Scientist: The target is a YqcC family protein from Anaerobiospirillum: MSKHHQHKKQHDRKAIAEHLQQLEDELHALELWGGSAKRPSDQVLAQLSPMGINEIEFHEWLEYVLVERFRELLEQELPLPDYMLVHTYAQEVYRGEWGKYRKLIGILQELDKLISIREAEQK

The starting binder is an antibody Fv: VH: EVQLVQSGAEVKKPGSSVKVSCKASGYTFTVGLLHWVRQAPGQGLEWIGEIIPEKETTNYNQKFKDRATLTVDKSTSTAYMELSSLRSEDTAVYYCARDYNPIYSFNELGIWGQGTLVTVSS VL: DIQMTQSPSSVSASVGDRVTITCKASQGILIYVAWYQQKPGKSPKLLIYALSSLQSGVPSRFSDSGSGTDFTLTISSLQPEDFATYFCQQTLSLPLTFGGGTKVEIK

Folding the sequences together gives this model.
Amino acid sequence: MSKHHQHKKQHDRKAIAEHLQQLEDELHALELWGGSAKRPSDQVLAQLSPMGINEIEFHEWLEYVLVERFRELLEQELPLPDYMLVHTYAQEVYRGEWGKYRKLIGILQELDKLISIREAEQK
Amino acid sequence: EVQLVQSGAEVKKPGSSVKVSCKASGYTFTVGLLHWVRQAPGQGLEWIGEIIPEKETTNYNQKFKDRATLTVDKSTSTAYMELSSLRSEDTAVYYCARDYNPIYSFNELGIWGQGTLVTVSS
Amino acid sequence: DIQMTQSPSSVSASVGDRVTITCKASQGILIYVAWYQQKPGKSPKLLIYALSSLQSGVPSRFSDSGSGTDFTLTISSLQPEDFATYFCQQTLSLPLTFGGGTKVEIK
Repeated sequence: MSKHHQHKKQHDRKAIAEHLQQLEDELHALELWGGSAKRPSDQVLAQLSPMGINEIEFHEWLEYVLVERFRELLEQELPLPDYMLVHTYAQEVYRGEWGKYRKLIGILQELDKLISIREAEQK
Repeated sequence: EVQLVQSGAEVKKPGSSVKVSCKASGYTFTVGLLHWVRQAPGQGLEWIGEIIPEKETTNYNQKFKDRATLTVDKSTSTAYMELSSLRSEDTAVYYCARDYNPIYSFNELGIWGQGTLVTVSS
Repeated sequence: DIQMTQSPSSVSASVGDRVTITCKASQGILIYVAWYQQKPGKSPKLLIYALSSLQSGVPSRFSDSGSGTDFTLTISSLQPEDFATYFCQQTLSLPLTFGGGTKVEIK
């Protein structure tokens, strides 16, 4: 028995992990990856959401909230969220600089597609 | 500041319909999901359904699927819940709510409207 | 649907008491539970959410534990502002479902 198409209710966890690594690599290339030395405190990070995405730099939110949280879920073999729309927020943050951030935004678009498997129920 | 502001209390007759509004502010309305939850007096919480404003797609609790309709108006950042064929058992406070995280959904309802009391009596 | 069974339905306690509230899921939900506090006439307030190592703003006297089907919320030393009704919720799958609530009252 073989799979011949992607099932929208199952995450491609390998592809997600690969795109999280691509996101990290691009943040390094843009000189935006802060590492452990620049990590906000756990208290600051715990207070983010929904208003908190504006309380730190967007690239810090990507590193210390998005990448960190999703890698933790992958490592522990736990279910990921089934809906995300981050690339549109990135487009707004980098308005006027889309040339410089084109690759970053593209990686986020692919992550949004890979994460967003939530389907409408048939009536 | 992030807010969900709901329409006012309503008194309805059995068999009629009610439409409750939920106006969102302080964030980009199309990013994230909105949920509707109700609470009968002195009772627990019951999920009615959700709407994804960006796609305008919905999921309903099976209990309500034949009577509930969730919609949005993106131009006014407002969500609506309509419940038809009202019964006395539908007397409850109706809430709109959204995920704590504005970007991805873990179904953790961190932002709530103030609630709308709907009373159904003959 | 995943049914959430919460107990006790009420507890009478004094300021300073340790209060434990339990919630049981009808099937495994891993760690995907959230806890809410609700005061009379107010909307529910999210207290604790799954996988949030980033939690703050909730007083340290609140903690949760559990995995699989059995979950607890503990208030280590009850304060006057903690007299409220508490709900658990499974966050894993639709439909979202809540426990029946636990009312914490002044003894």

Where does it sit?

Colleague: On a patch of helices and loops that includes hydrophobic W61, F70, P81 and M84, with charged R118 toward the tail. All structures and outcomes here are computed predictions, not measurements. Binder residues carry HC or LC for heavy or light chain, and unprefixed residues are the target's. Numbering is sequential along each chain.

Scientist: HC Y100 grazes A46 and L48 through P50, and HC N101 grazes W61. Is binding lower or higher after HC Y100->N + HC N101->I?

Colleague: Lower, by prediction, with no reliable pose. These residues may help shape their loop, CDR-H3. Each design builds on and is compared with the best design so far, which remains the start.

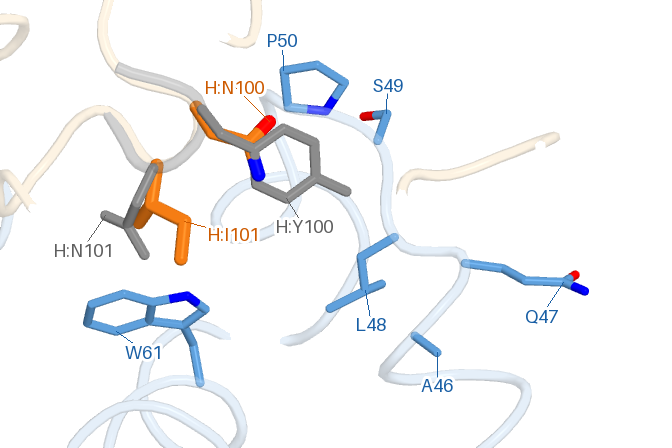
HC Y100->N + HC N101->I near P50 and W61, with old side chains gray, new ones orange and target residues blue. Only one of the repeated predictions is pictured each time, with dashes for its possible hydrogen bonds; the text follows the consensus of the predictions, so the two can differ.

Scientist: HC E50 forms a salt bridge with R118, while HC S105 hydrogen-bonds to R118 and the Y83 backbone. In which direction does HC E50->M + HC S105->G push binding?

Colleague: Sharply downward in the model, leaving the pose uncertain. Removing two polar partners of R118 is a likely cause.

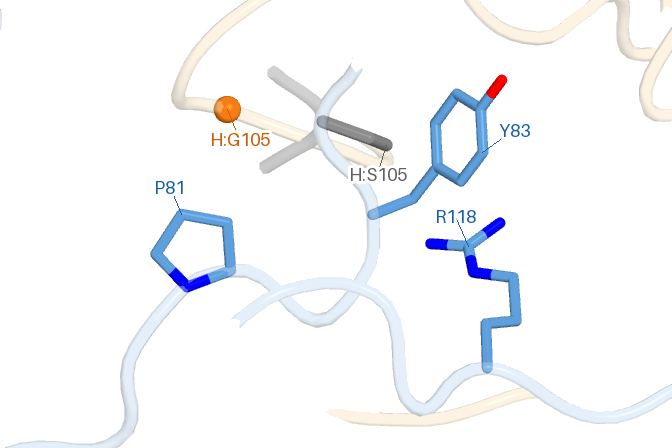
HC S105->G, laid onto the earlier pose, near P81, Y83 and R118.

Scientist: LC L54 rests against L45 and A46. Is the LC L54->M variant a poorer binder?

Colleague: No, it is predicted to be equivalent and isn't kept. Methionine only brushes A46. LC S56 gains contact with Q47 while LC L51 loses its bond to R69, perhaps an even trade.

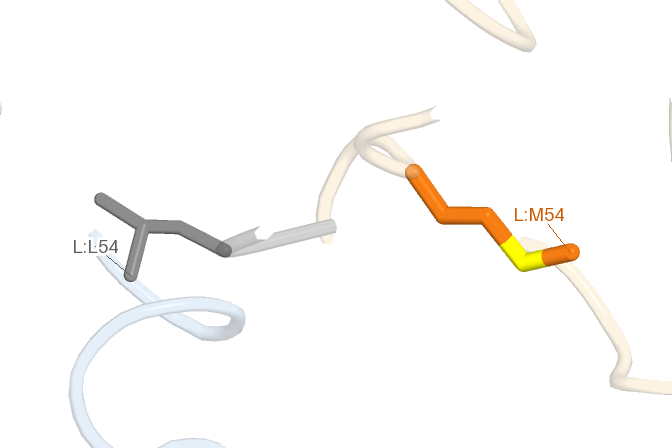
LC L54->M, with the old binder laid onto the new pose and no target residue close enough to draw.

Scientist: HC L33 touches Y83 and R118, and HC Y104 nestles among W61, L66, F70, P81 and M84. What would you anticipate from HC L33->Y + HC Y104->D?

Colleague: A large predicted decline, with no dependable pose. Burying a charge in that hydrophobic pocket is probably costly, though the added tyrosine could also interfere.

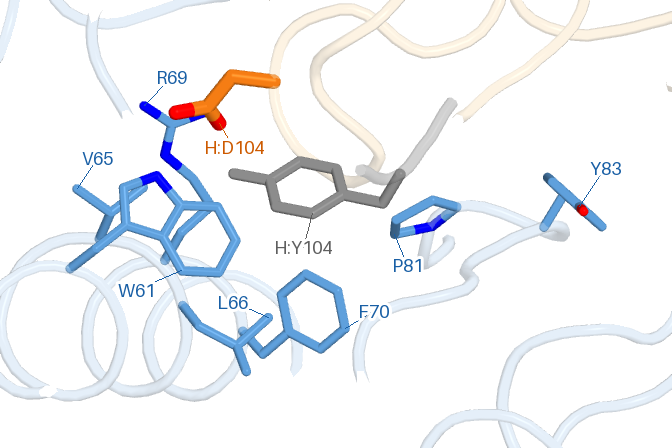
HC Y104->D, laid onto the earlier pose, among W61, L66, F70 and P81.

Scientist: HC E54 contacts L85. How does HC E54->A + HC Y104->L, replacing that same pocket tyrosine, alter the interaction?

Colleague: The modelled interaction is diminished. Alanine hardly reaches L85, and leucine retains only F70 and M84. Either loss of packing could matter.

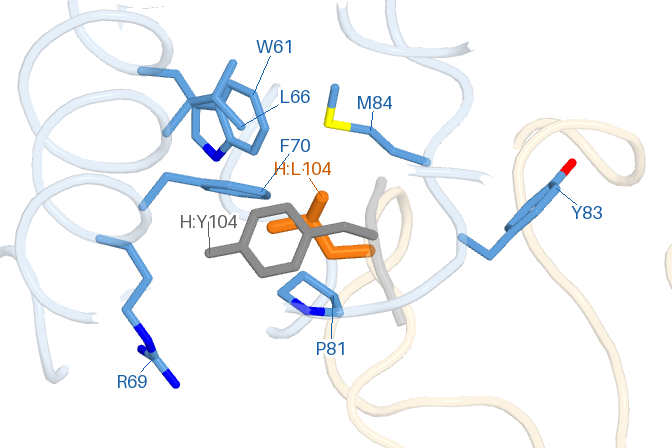
HC Y104->L with W61, F70, P81 and M84.

Scientist: HC G32 skims Y83. Is binding lower or higher after HC G32->F?

Colleague: Much lower, as predicted, and no clear pose emerges. There may be no room for a ring, or the loop may need glycine's flexibility.

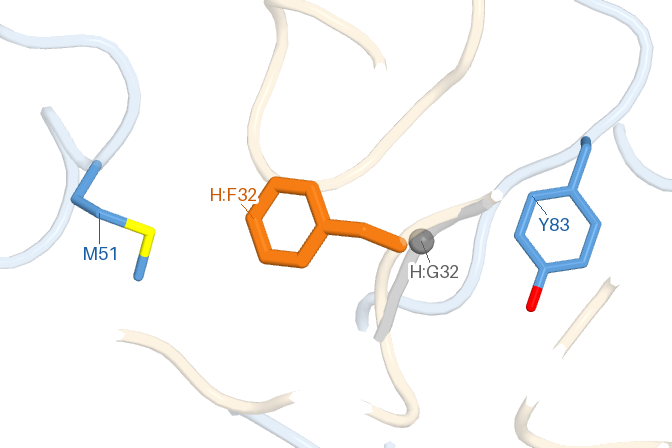
HC G32->F near M51 and Y83.

Scientist: LC Y32 touches P79 and hydrogen-bonds to its backbone. LC L51 contacts L73 and L78, and its backbone bonds to R69. Which way does LC Y32->D + LC L51->R push binding?

Colleague: Nowhere; predicted binding stays put, so neither is kept. Aspartate still touches P79 and arginine takes over the bond to its backbone, which may compensate.

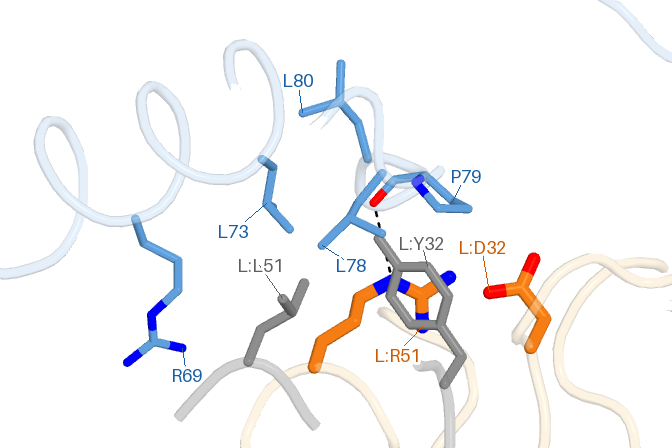
LC Y32->D + LC L51->R with R69, L73, L78 and P79.

Scientist: Take the pocket tyrosine again, and the leucine beside L73 and L78. Is HC Y104->F + LC L51->T a poorer binder than the best design so far?

Colleague: Yes, a poorer one in the prediction, without a trustworthy pose. One substitution removes a hydroxyl and the other trims hydrophobic surface, but their effects can't be separated.

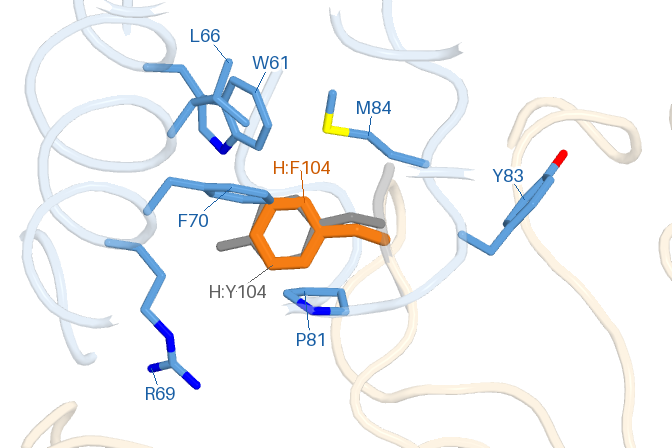
HC Y104->F among W61, L66, F70 and M84.

Scientist: HC N59 hydrogen-bonds to the backbone of E119 and E121. What would you expect from HC N59->W?

Colleague: A decline in computed binding. Tryptophan leans on Q122 instead, which apparently doesn't repay the lost bonds.

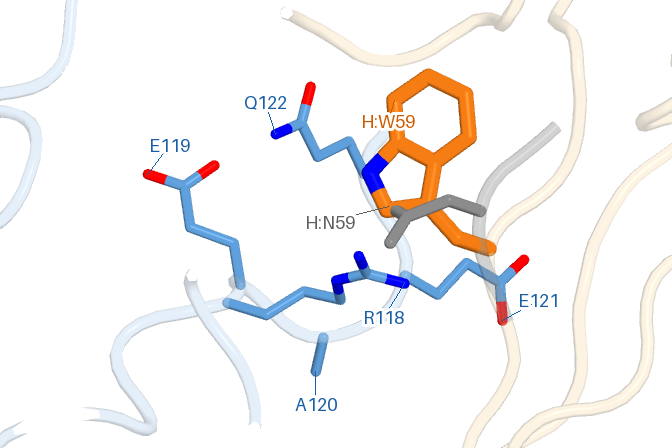
HC N59->W beside E119, E121 and Q122.

Scientist: LC S52 just reaches R69. How does LC S52->D alter the interaction?

Colleague: It leaves the predicted interaction essentially unaltered. Aspartate also only grazes R69, forming no salt bridge despite the opposite charge.

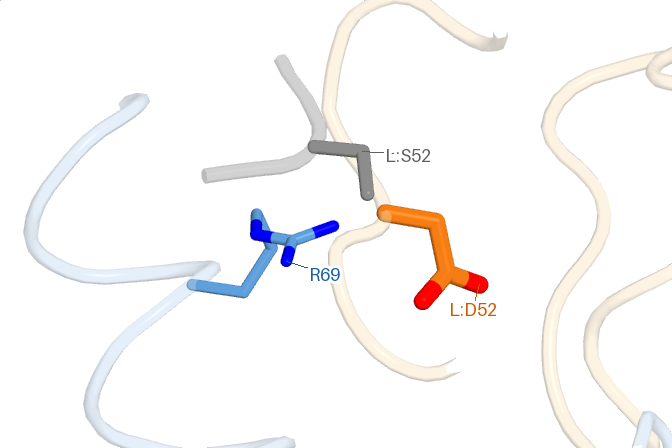
LC S52->D near R69.

Scientist: HC F106 lies against L73 and P81. Is binding lower or higher after HC F106->W?

Colleague: Lower in the model, so the starting design still stands. Tryptophan touches the same residues, so the contacts don't explain the drop.

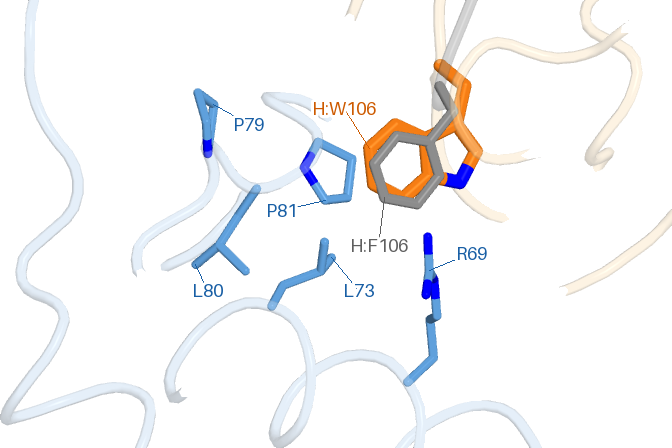
HC F106->W with L73 and P81.

Scientist: HC T28 has no stable contact, and LC L30 sits on L78 and P79. In which direction does HC T28->I + LC L30->Y push binding?

Colleague: Strongly upward, by prediction, and both carry forward. Isoleucine reaches Y89 and E92, while tyrosine keeps L78 and P79. The new packing could help, as could a broad ring against proline, but neither substitution is isolated.

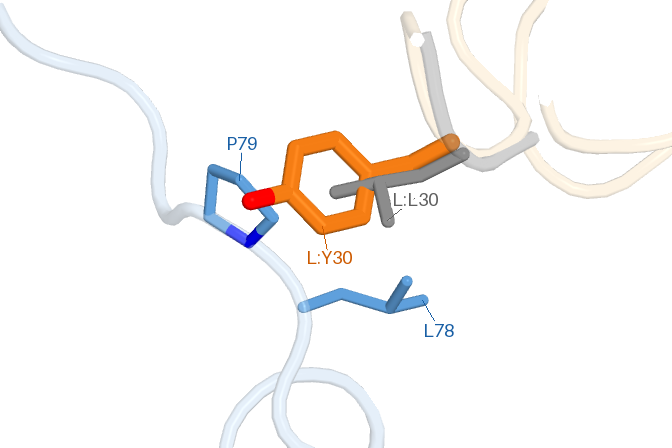
LC L30->Y with L78 and P79.

Scientist: In that design, HC N59 bonds to the E121 backbone and HC P102 touches M51. Is HC N59->G + HC P102->N a poorer binder?

Colleague: Yes, it is predicted to be poorer and is dropped. Glycine makes no lasting contact, while the new asparagine keeps M51. Losing the hold on the tail may hurt again, as may losing proline's rigidity.

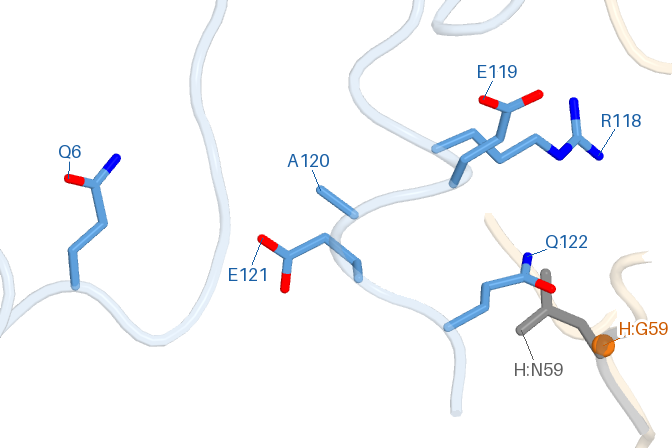
HC N59->G near E119, A120 and E121.

Scientist: HC E50 pairs with R118. HC I103 contacts I53, W61, V86 and Y89, with a backbone bond to L85. What would you anticipate from HC E50->R + HC I103->N?

Colleague: A predicted decline, so neither stays. Arginine finds a salt bridge with D82 but puts positive charge beside R118, which loses its bonds to HC S105 and HC N107. Asparagine adds M51 and another bond to L85 but gives up I53 and Y89. Repulsion and poorer hydrophobic packing are both plausible causes.

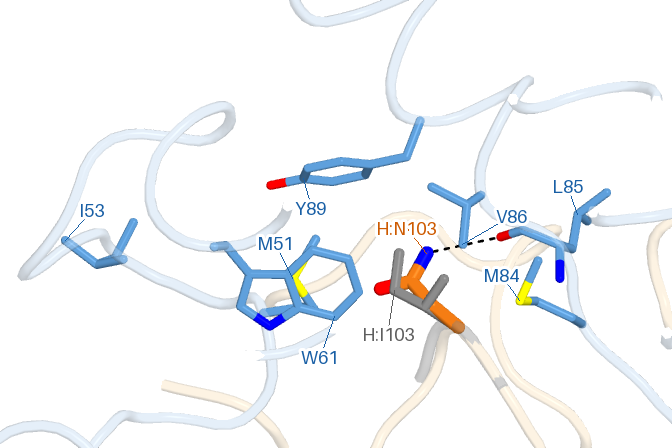
HC I103->N among I53, W61, L85, V86 and Y89.

Scientist: HC T58 shares a backbone bond with E121, and HC I103 has those same hydrophobic neighbours. How does HC T58->A + HC I103->F alter the interaction?

Colleague: The modelled interaction is enhanced, and both are kept. Each position retains its partners, and HC P102 gains W61. Phenylalanine may fill the space more fully, though alanine could contribute.

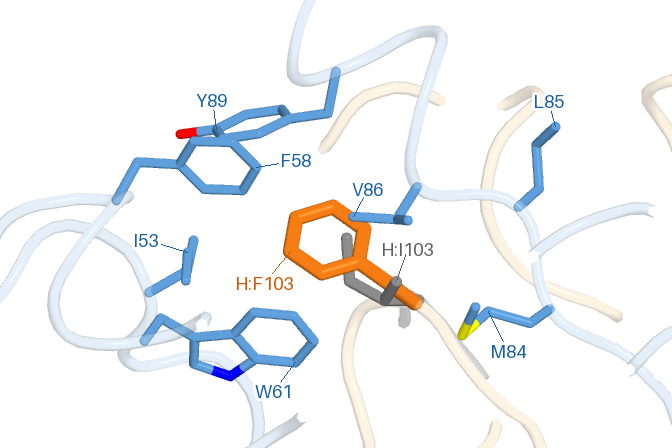
HC I103->F among I53, W61, V86 and Y89.

Scientist: HC Y104 still contacts W61, L66, F70, P81 and M84. Is binding lower or higher after HC Y104->I?

Colleague: Higher in the prediction, so it is kept. Isoleucine holds all but L66, HC S105 gains packing with Y83, and LC L51 regains its R69 bond, though HC F106 loses L73. Its compact shape may let the loop settle better. Leucine reached fewer pocket residues, but came with another substitution in an earlier background.

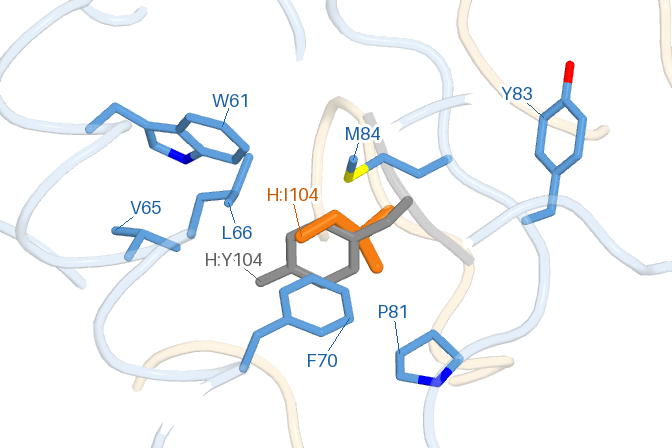
HC Y104->I among W61, F70, P81 and M84.

Scientist: Which design is best overall?

Colleague: That one, predicted to bind far better than the start. It carries HC T28->I + HC T58->A + HC I103->F + HC Y104->I + LC L30->Y: VH: EVQLVQSGAEVKKPGSSVKVSCKASGYIFTVGLLHWVRQAPGQGLEWIGEIIPEKETANYNQKFKDRATLTVDKSTSTAYMELSSLRSEDTAVYYCARDYNPFISFNELGIWGQGTLVTVSS VL: DIQMTQSPSSVSASVGDRVTITCKASQGIYIYVAWYQQKPGKSPKLLIYALSSLQSGVPSRFSDSGSGTDFTLTISSLQPEDFATYFCQQTLSLPLTFGGGTKVEIK

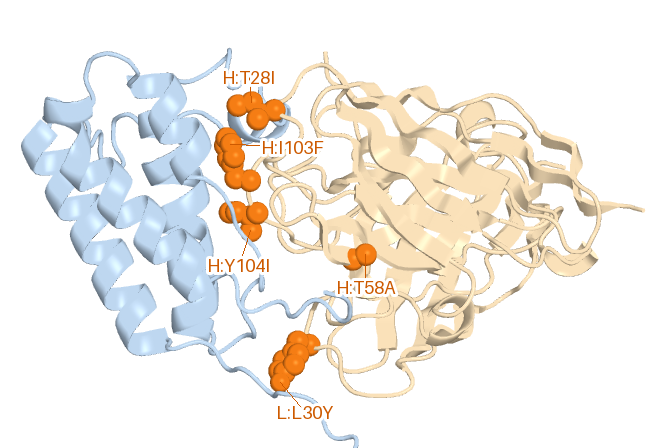
The final complex, with the target pale blue, the binder pale orange and side chains that differ from the start as orange spheres.

Scientist: What does this target want from a binder?

Colleague: The predictions favor a hydrophobic CDR-H3: phenylalanine at HC 103 against W61 and Y89, isoleucine at HC 104 against F70 and M84, and phenylalanine rather than tryptophan at HC 106. Around it they favor polar anchors, with HC E50 and HC N107 holding R118, and HC N59 bonding to the tail's backbone. Isoleucine at HC 28 and tyrosine at LC 30 are favored as a pair for packing on Y89, L78 and P79.

They disfavor bulky rings at HC 32 and HC 59. Less certainly, since the evidence comes from paired substitutions, they disfavor small polar or charged side chains at HC 103 and HC 104, and removing or reversing the negative charge facing R118.